Mutations in a nanobody against a LytR/AlgR family response regulator

The starting design was a 118-residue nanobody (VHH), modelled with all three CDRs against strands, loops and one helical residue of a LytR/AlgR family response regulator transcription factor from Bacteroidota. All structures and effects on binding described here were computed, not measured.

Target sequence: MFDQKQKEFNSVQTEYIFIKTAKKTKKIMIRDILFIESMENYIVIYTSQSKETVYCTLKVIAENLPTRSFFQSHRSFIVNADHIQAIEGNIIEIGSHKIPVSRSFKDHIYNTYIEGHFIARNRKAGD

Starting nanobody sequence: QVQLQESGGGLVQAGGSLRLSCAASGSISDNYAMGWYRQAPGKEREFVAAIDYDGNTYYADSVKGRFTISRDNAKNTVYLQMNSLKPEDTAVYYCAVARLTNFTPLYWGQGTQVTVSS

Predicted starting complex, target first:
């Protein structure tokens, strides 16, 4: 009970994270994170200003990100919905980047992050 | 290094079909995709299709519904089935190993010519 309340309280108040890079401990603002790519032994955090290599897993970083805006699009990618500019087929566009969406995540992403904000085209059928 | 060998190109009438193959020799990271790019005369190379380690597929809008990418992991081979071919599909088709981010190619094959006559 206490640990659950502490975790929720910290998540709501956290606007940044600290990561260890090869040379230093660096502060990253969560709103600046565009997406995160997983490699075999590390992740790469893409921000609006830089990209940072961190020796941890997608699971670890995901536990420190707000779930209302960050979701996994692919076994190798976490995406910030706040920065999505377009989705075309199985490809998400964020800034100049194209990020894959796997079949297994597609329906969940649409239903959770897209459908509620979707503006359907009017069909003007005098029908 | 990884070597890529394309085959299956040729001349075909509009409306016809071709199947391209790409055999890879060497190890390819699970974090990469294999895919096809094409270059028509006077144009830049453009993405056509890719398939990742888990079998997810990605297509350019211009080929969606007509082309199908598939993979045989046992043979380390990727295929591009091209149906309903149009003269504008005429190009050199290159197999590549690519990063999933931006589908950026890392290794290229030699290319195979596809010519679609009207």
């Amino acid at each position: 009970m206490f640990d659950q309340k502490q975790k929720e309280f910290n998540s709501v108040q956290t606007e940044y994270i600290f990561i260890k890079t090869a040379k230093k401990t660096k502060k990253i603002m969560i709103r600046d994170i565009l997406f995160i790519e997983s490699m075999e032994n590390y992740i790469v955090i893409y921000t609006s200003q830089s990209k940072e290599t961190v020796y941890c897993t997608l699971k670890v970083i995901a536990e420190n990100l707000p779930t209302r805006s960050f979701f996994q699009s692919h076994r190798s990618f976490i995406v910030n919905a706040d920065h999505i500019q377009a989705i075309e087929g199985n490809i998400i566009e964020i800034g100049s980047h194209k990020i894959p969406v796997s079949r297994s995540f597609k329906d969940h992403i649409y239903n959770t992050y897209i459908e509620g904000h979707f503006i359907a085209r009017n069909r003007k059928a005098g029908d | 290094q990884v070597q890529l060998q394309e085959s299956g190109g040729g001349l075909v009438q509009a409306g016809g079909s071709l199947r391209l193959s790409c055999a890879a020799s060497g190890s390819i990271s699970d974090n990469y995709a294999m895919g096809w790019y094409r270059q028509a005369p006077g144009k830049e190379r453009e993405f056509v299709a890719a398939i990742d380690y888990d079998g997810n597929t990605y297509y350019a809008d211009s080929v969606k519904g007509r082309f199908t990418i598939s993979r045989d992991n046992a043979k380390n081979t990727v295929y591009l089935q091209m149906n309903s071919l149009k003269p504008e599909d005429t190009a050199v088709y290159y197999c590549a190993v690519a990063r999933l981010t931006n589908f950026t190619p890392l290794y290229w094959g030699q290319g195979t010519q596809v010519t679609v006559s009207s």

CDR1 lay against target M39 and R75, CDR2 ran from target H74 and R75 to N90 and R103, and CDR3 reached target E37, F77 and the strand carrying K98. Numbering is sequential along each chain, not by an antibody scheme. Mutations were always in the nanobody, and each variant was made from and compared with the template, the best design up to that point.

Variant 1. G55Y+L100W enlarged a CDR2 glycine whose backbone hydrogen-bonded to target R103 and a CDR3 leucine that packed on target F77 and P100. The pair was predicted to diminish binding sharply. No reliable pose emerged; either aromatic ring may have been too bulky for its site.

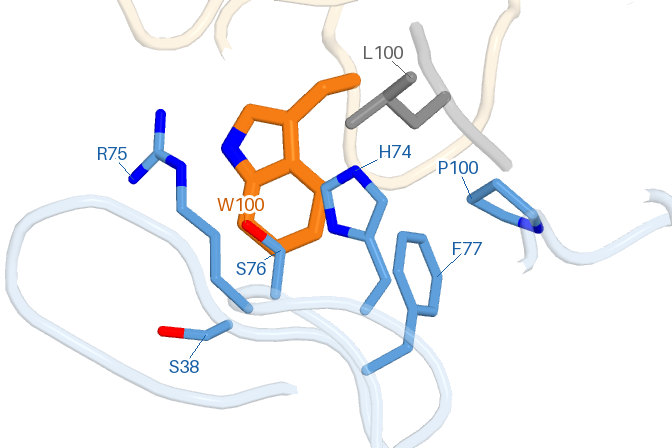
L100W near target F77 and P100, overlaid on the template's pose, with the old side chain gray, the new one orange and target residues blue. In every panel, a dashed line is a polar contact in that particular model; the text follows the consensus of the predictions, so the two can differ.

Variant 2. N31K+D52Q+L100G changed one residue in each CDR: N31 rested on target M39, D52 hydrogen-bonded to target H74, and L100 lay on target F77 and P100. Predicted binding was greatly diminished, and the nanobody could not be placed with confidence. Losing the leucine's nonpolar surface or the aspartate's hydrogen bond could explain this, but no mutation was isolated.

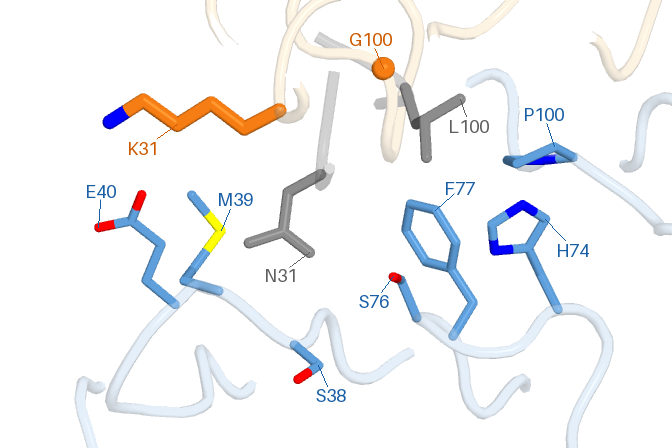
L100G and N31K, with target M39, E40, F77 and P100.

Variant 3. T57S+F103L trimmed T57 in CDR2, whose backbone hydrogen-bonded to target N90, and F103 in CDR3, which packed on target I91. Together they were predicted to diminish binding severely, leaving the pose uncertain. Serine retains the same backbone, so the lost aromatic ring is the more obvious suspect, though an unproven one.

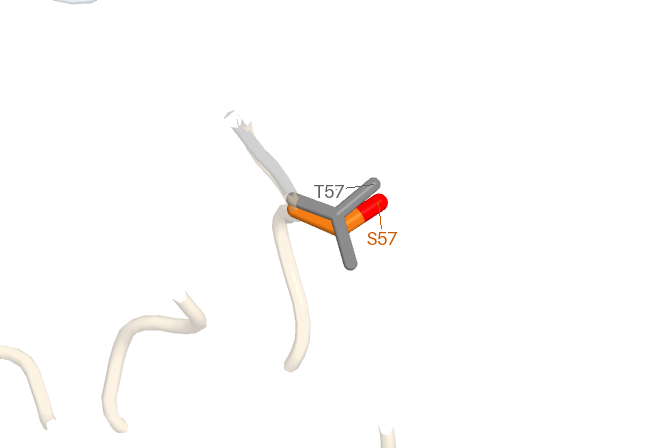
T57S, with no target residue close enough to be drawn.

Variant 4. D54A removed a CDR2 carboxylate that lay against target R75 and formed a salt bridge with it. This mutation alone was predicted to diminish binding greatly. The model found no dependable pose, suggesting that the charge pair helped anchor the loop.

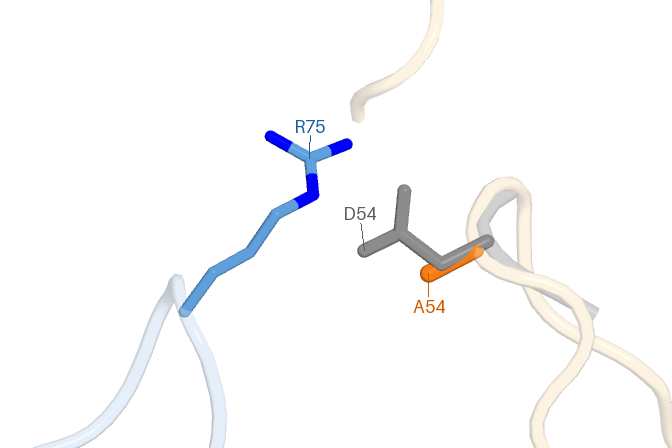
D54A beside target R75, overlaid on the template's pose.

Variant 5. Y53Q+L100I replaced a CDR2 tyrosine that only grazed target R75, along with the leucine on target F77 and P100. The prediction was for much diminished binding, without a settled pose. Isoleucine is as nonpolar as leucine but branches nearer the backbone and may have fitted poorly; the loss of the tyrosine could also have mattered.

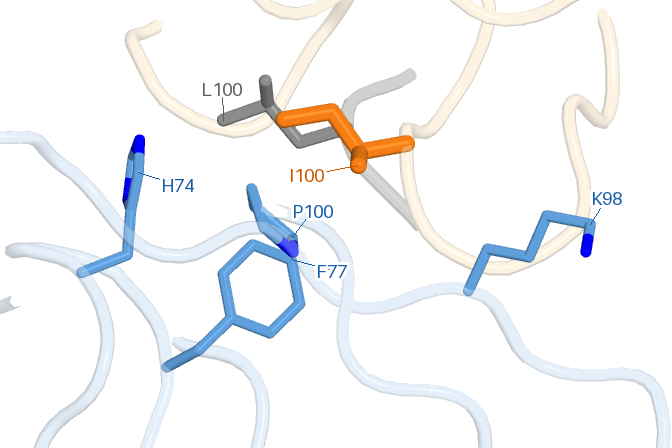
L100I among target H74, F77, K98 and P100.

Variant 6. N56D+Y58F altered two CDR2 residues: N56 lay on target S102 and hydrogen-bonded to the backbone of target R103, while Y58 packed on target N90, I91 and P100. The pair was predicted to boost binding and became the template. D56 kept the asparagine's contacts and added packing and a salt bridge with R103, while F58 retained all three of the tyrosine's partners. Elsewhere, nanobody D30 gained a salt bridge with target R75 and N31 gained hydrogen bonds to the target backbone, although a few other contacts lapsed. The new charge pairing plausibly helped, but neither mutation was tested alone.

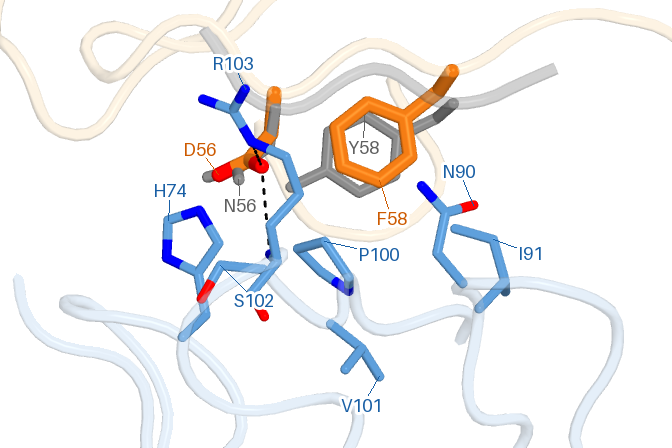
Y58F and N56D, with target N90, I91, P100, S102 and R103.

Variant 7. Y53F+D56Q took the hydroxyl from the tyrosine at the edge of target R75 and neutralized the aspartate paired with target R103. Binding was predicted to be strongly diminished, and no credible pose remained. Glutamine cannot form the salt bridge and is longer than either residue previously accommodated at position 56, which may account for the result.

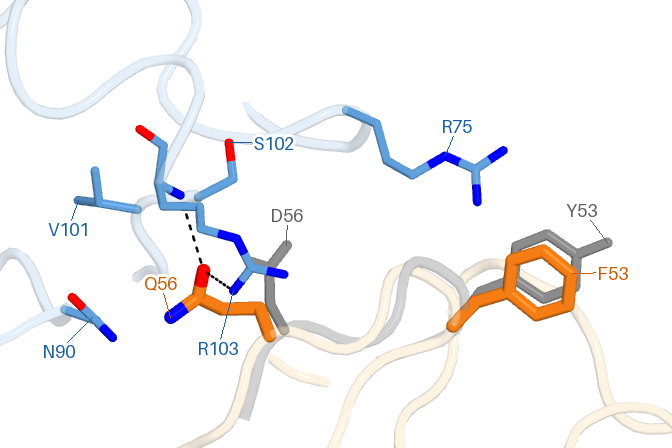
D56Q and Y53F, with target R75, S102 and R103.

Variant 8. N102Q lengthened a CDR3 residue that rested on target H97 and hydrogen-bonded to the backbone of target K98, partly through its own backbone. One extra methylene was predicted to diminish binding drastically. The pose was unresolved, perhaps because the longer side chain disturbed the close approach of the two backbones.

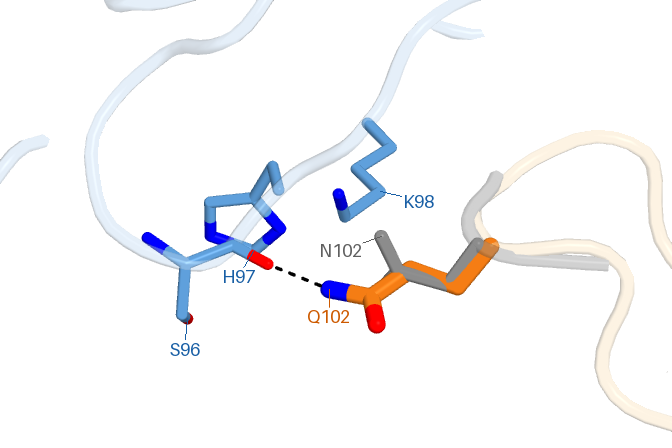
N102Q beside target S96, H97 and K98.

Variant 9. S29I+L100F put larger nonpolar groups in place of S29 in CDR1, which touched target E40, and the leucine on target F77 and P100. A large drop in binding was predicted, with no trustworthy placement. Isoleucine may have suited the acidic neighbor poorly, or the phenyl ring may not have fitted the leucine's space.

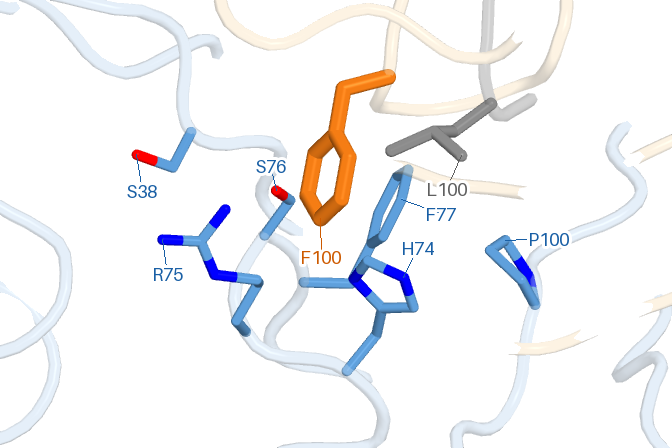
L100F near target H74, F77 and P100, overlaid on the template's pose.

Variant 10. S29T+L100Q revisited the same positions, facing target E40 and target F77 and P100, with polar residues. These too were predicted to diminish binding greatly and gave no reliable pose. An amide is a poor match for nonpolar rings. Every L100 replacement had fared badly, suggesting a preference for leucine, although each came with other mutations.

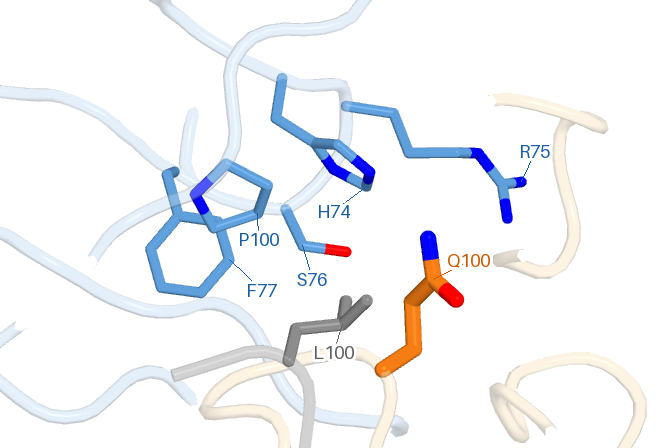
L100Q near target H74, F77 and P100, overlaid on the template's pose.

Variant 11. F58V shrank the CDR2 ring that spanned target N90, I91 and P100. The mutation was predicted to diminish binding substantially. V58 reached only I91, so this patch apparently needed the breadth of an aromatic ring, as both tyrosine and phenylalanine had provided.

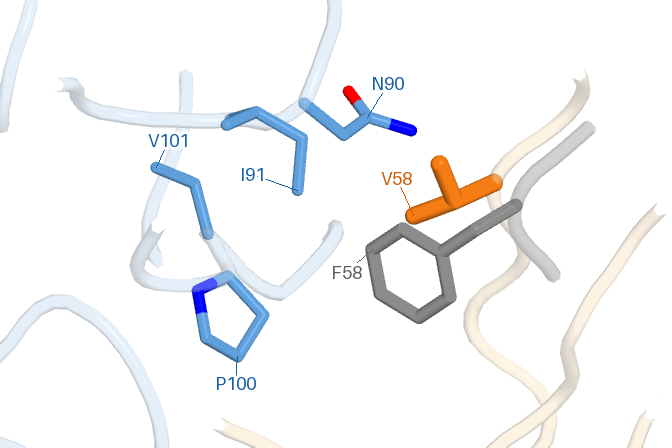
F58V with target N90, I91, P100 and V101.

Variant 12. G55S+F103G added a small side chain to the glycine, by then only brushing target R103, and removed the CDR3 ring from target I91. Predicted binding diminished steeply, and the pose was indeterminate. As in variant 3, lost aromatic packing on I91 was a possible cause.

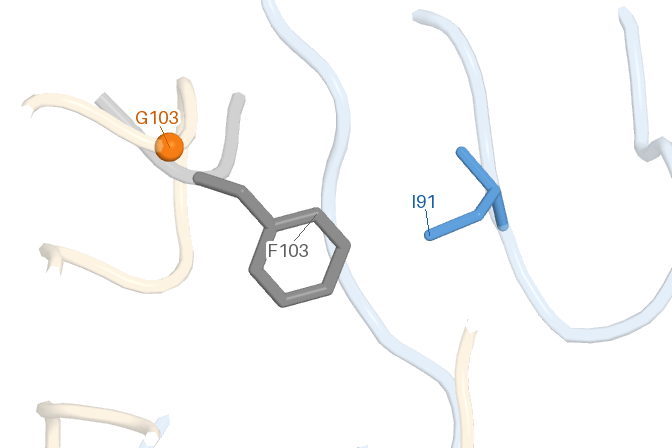
F103G beside target I91.

Variant 13. N31Y+Y53R+G55S changed N31, which packed on target M39 and hydrogen-bonded to target S76 and the backbone of S38 and E40, together with Y53 and G55, which lightly touched target R75 and R103, respectively. A boost in binding was predicted, and all three mutations entered the template. Y31 traded the hydrogen bonds for packing across S38, M39 and E40, R53 lay on R75 despite their like charges, and S55 remained marginal. Nanobody N102 regained a hydrogen bond to target H97, while D30 lost its bonds to R75 and F58 lost contact with I91. The broader CDR1 packing may have helped, but these mixed changes do not clearly explain the gain. The tolerance of S55 here pointed to F103G as the likelier problem in variant 12.

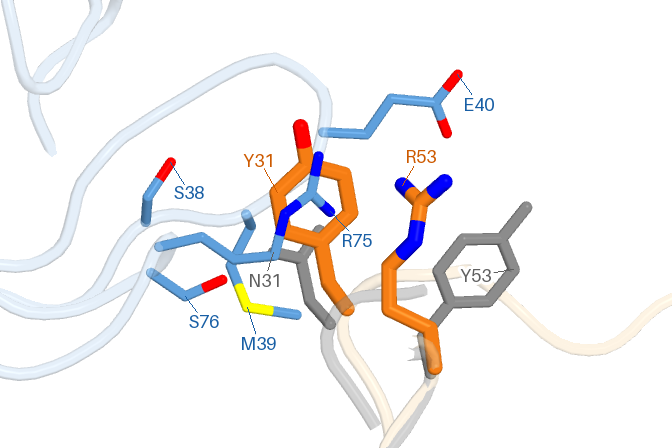
N31Y and Y53R, with target S38, M39, E40, R75 and S76.

Variant 14. R99Y replaced a CDR3 arginine that formed a salt bridge with target E37 and a hydrogen bond with target Y46. It was predicted to diminish binding. Y99 made no lasting target contact, and the hydrogen bond from nanobody N102 to target H97 disappeared. The acidic E37 probably favored a long, positively charged partner.

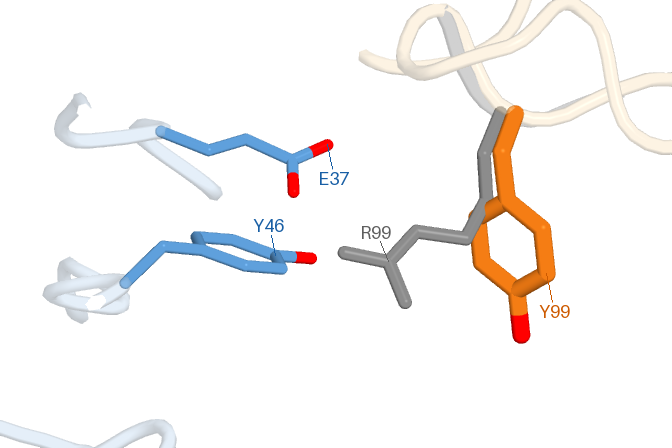
R99Y with target E37 and Y46.

Variant 15. N102S shortened the CDR3 residue that hydrogen-bonded to and packed on target H97 and bonded to the backbone of target K98. This was predicted to boost binding, and the mutation was kept. The serine preserved both hydrogen bonds to K98 but gave up H97, and nanobody L100 lost contact with target P100. No added contact explains the gain, although the opposite result with glutamine suggests that a short side chain eased the backbone pairing.

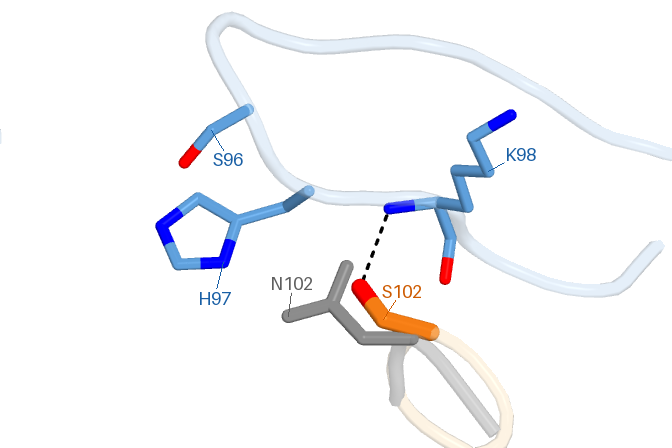
N102S beside target S96, H97 and K98.

The best design overall was variant 15, carrying N31Y+Y53R+G55S+N56D+Y58F+N102S. Its interface was modelled with confidence, and its predicted binding was far stronger than that of the starting design.

Final nanobody sequence: QVQLQESGGGLVQAGGSLRLSCAASGSISDYYAMGWYRQAPGKEREFVAAIDRDSDTFYADSVKGRFTISRDNAKNTVYLQMNSLKPEDTAVYYCAVARLTSFTPLYWGQGTQVTVSS

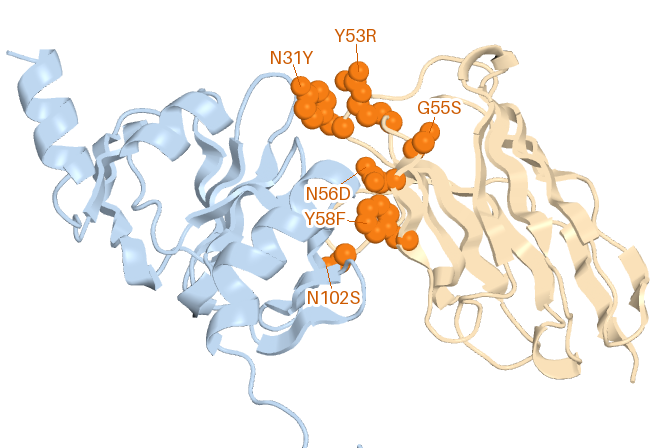
The final complex, with the target pale blue, the nanobody pale orange and side chains that differ from the start shown as orange spheres.

For this target, the predictions favored charge pairing combined with well-fitted packing. Single mutations gave the clearest evidence, supporting an aspartate at nanobody position 54 for target R75, an arginine at 99 for target E37 and Y46, an aromatic ring at 58 over target N90 and P100, and a small polar residue at 102 against the backbone of target K98. Combined mutations suggested, less firmly, an aspartate at 56 for target R103, a tyrosine at 31 across target S38 to E40, a leucine at 100 on target F77 and a phenylalanine at 103 on target I91. Nanobody D52, bonded to target H74, and T101, against target F35, E37 and F77, also persisted in the interface, though their contributions were not isolated. The predictions argued against removing the charges at 54, 56 or 99, shrinking the rings at 58 or 103, lengthening residue 102, or replacing L100, even with another nonpolar side chain.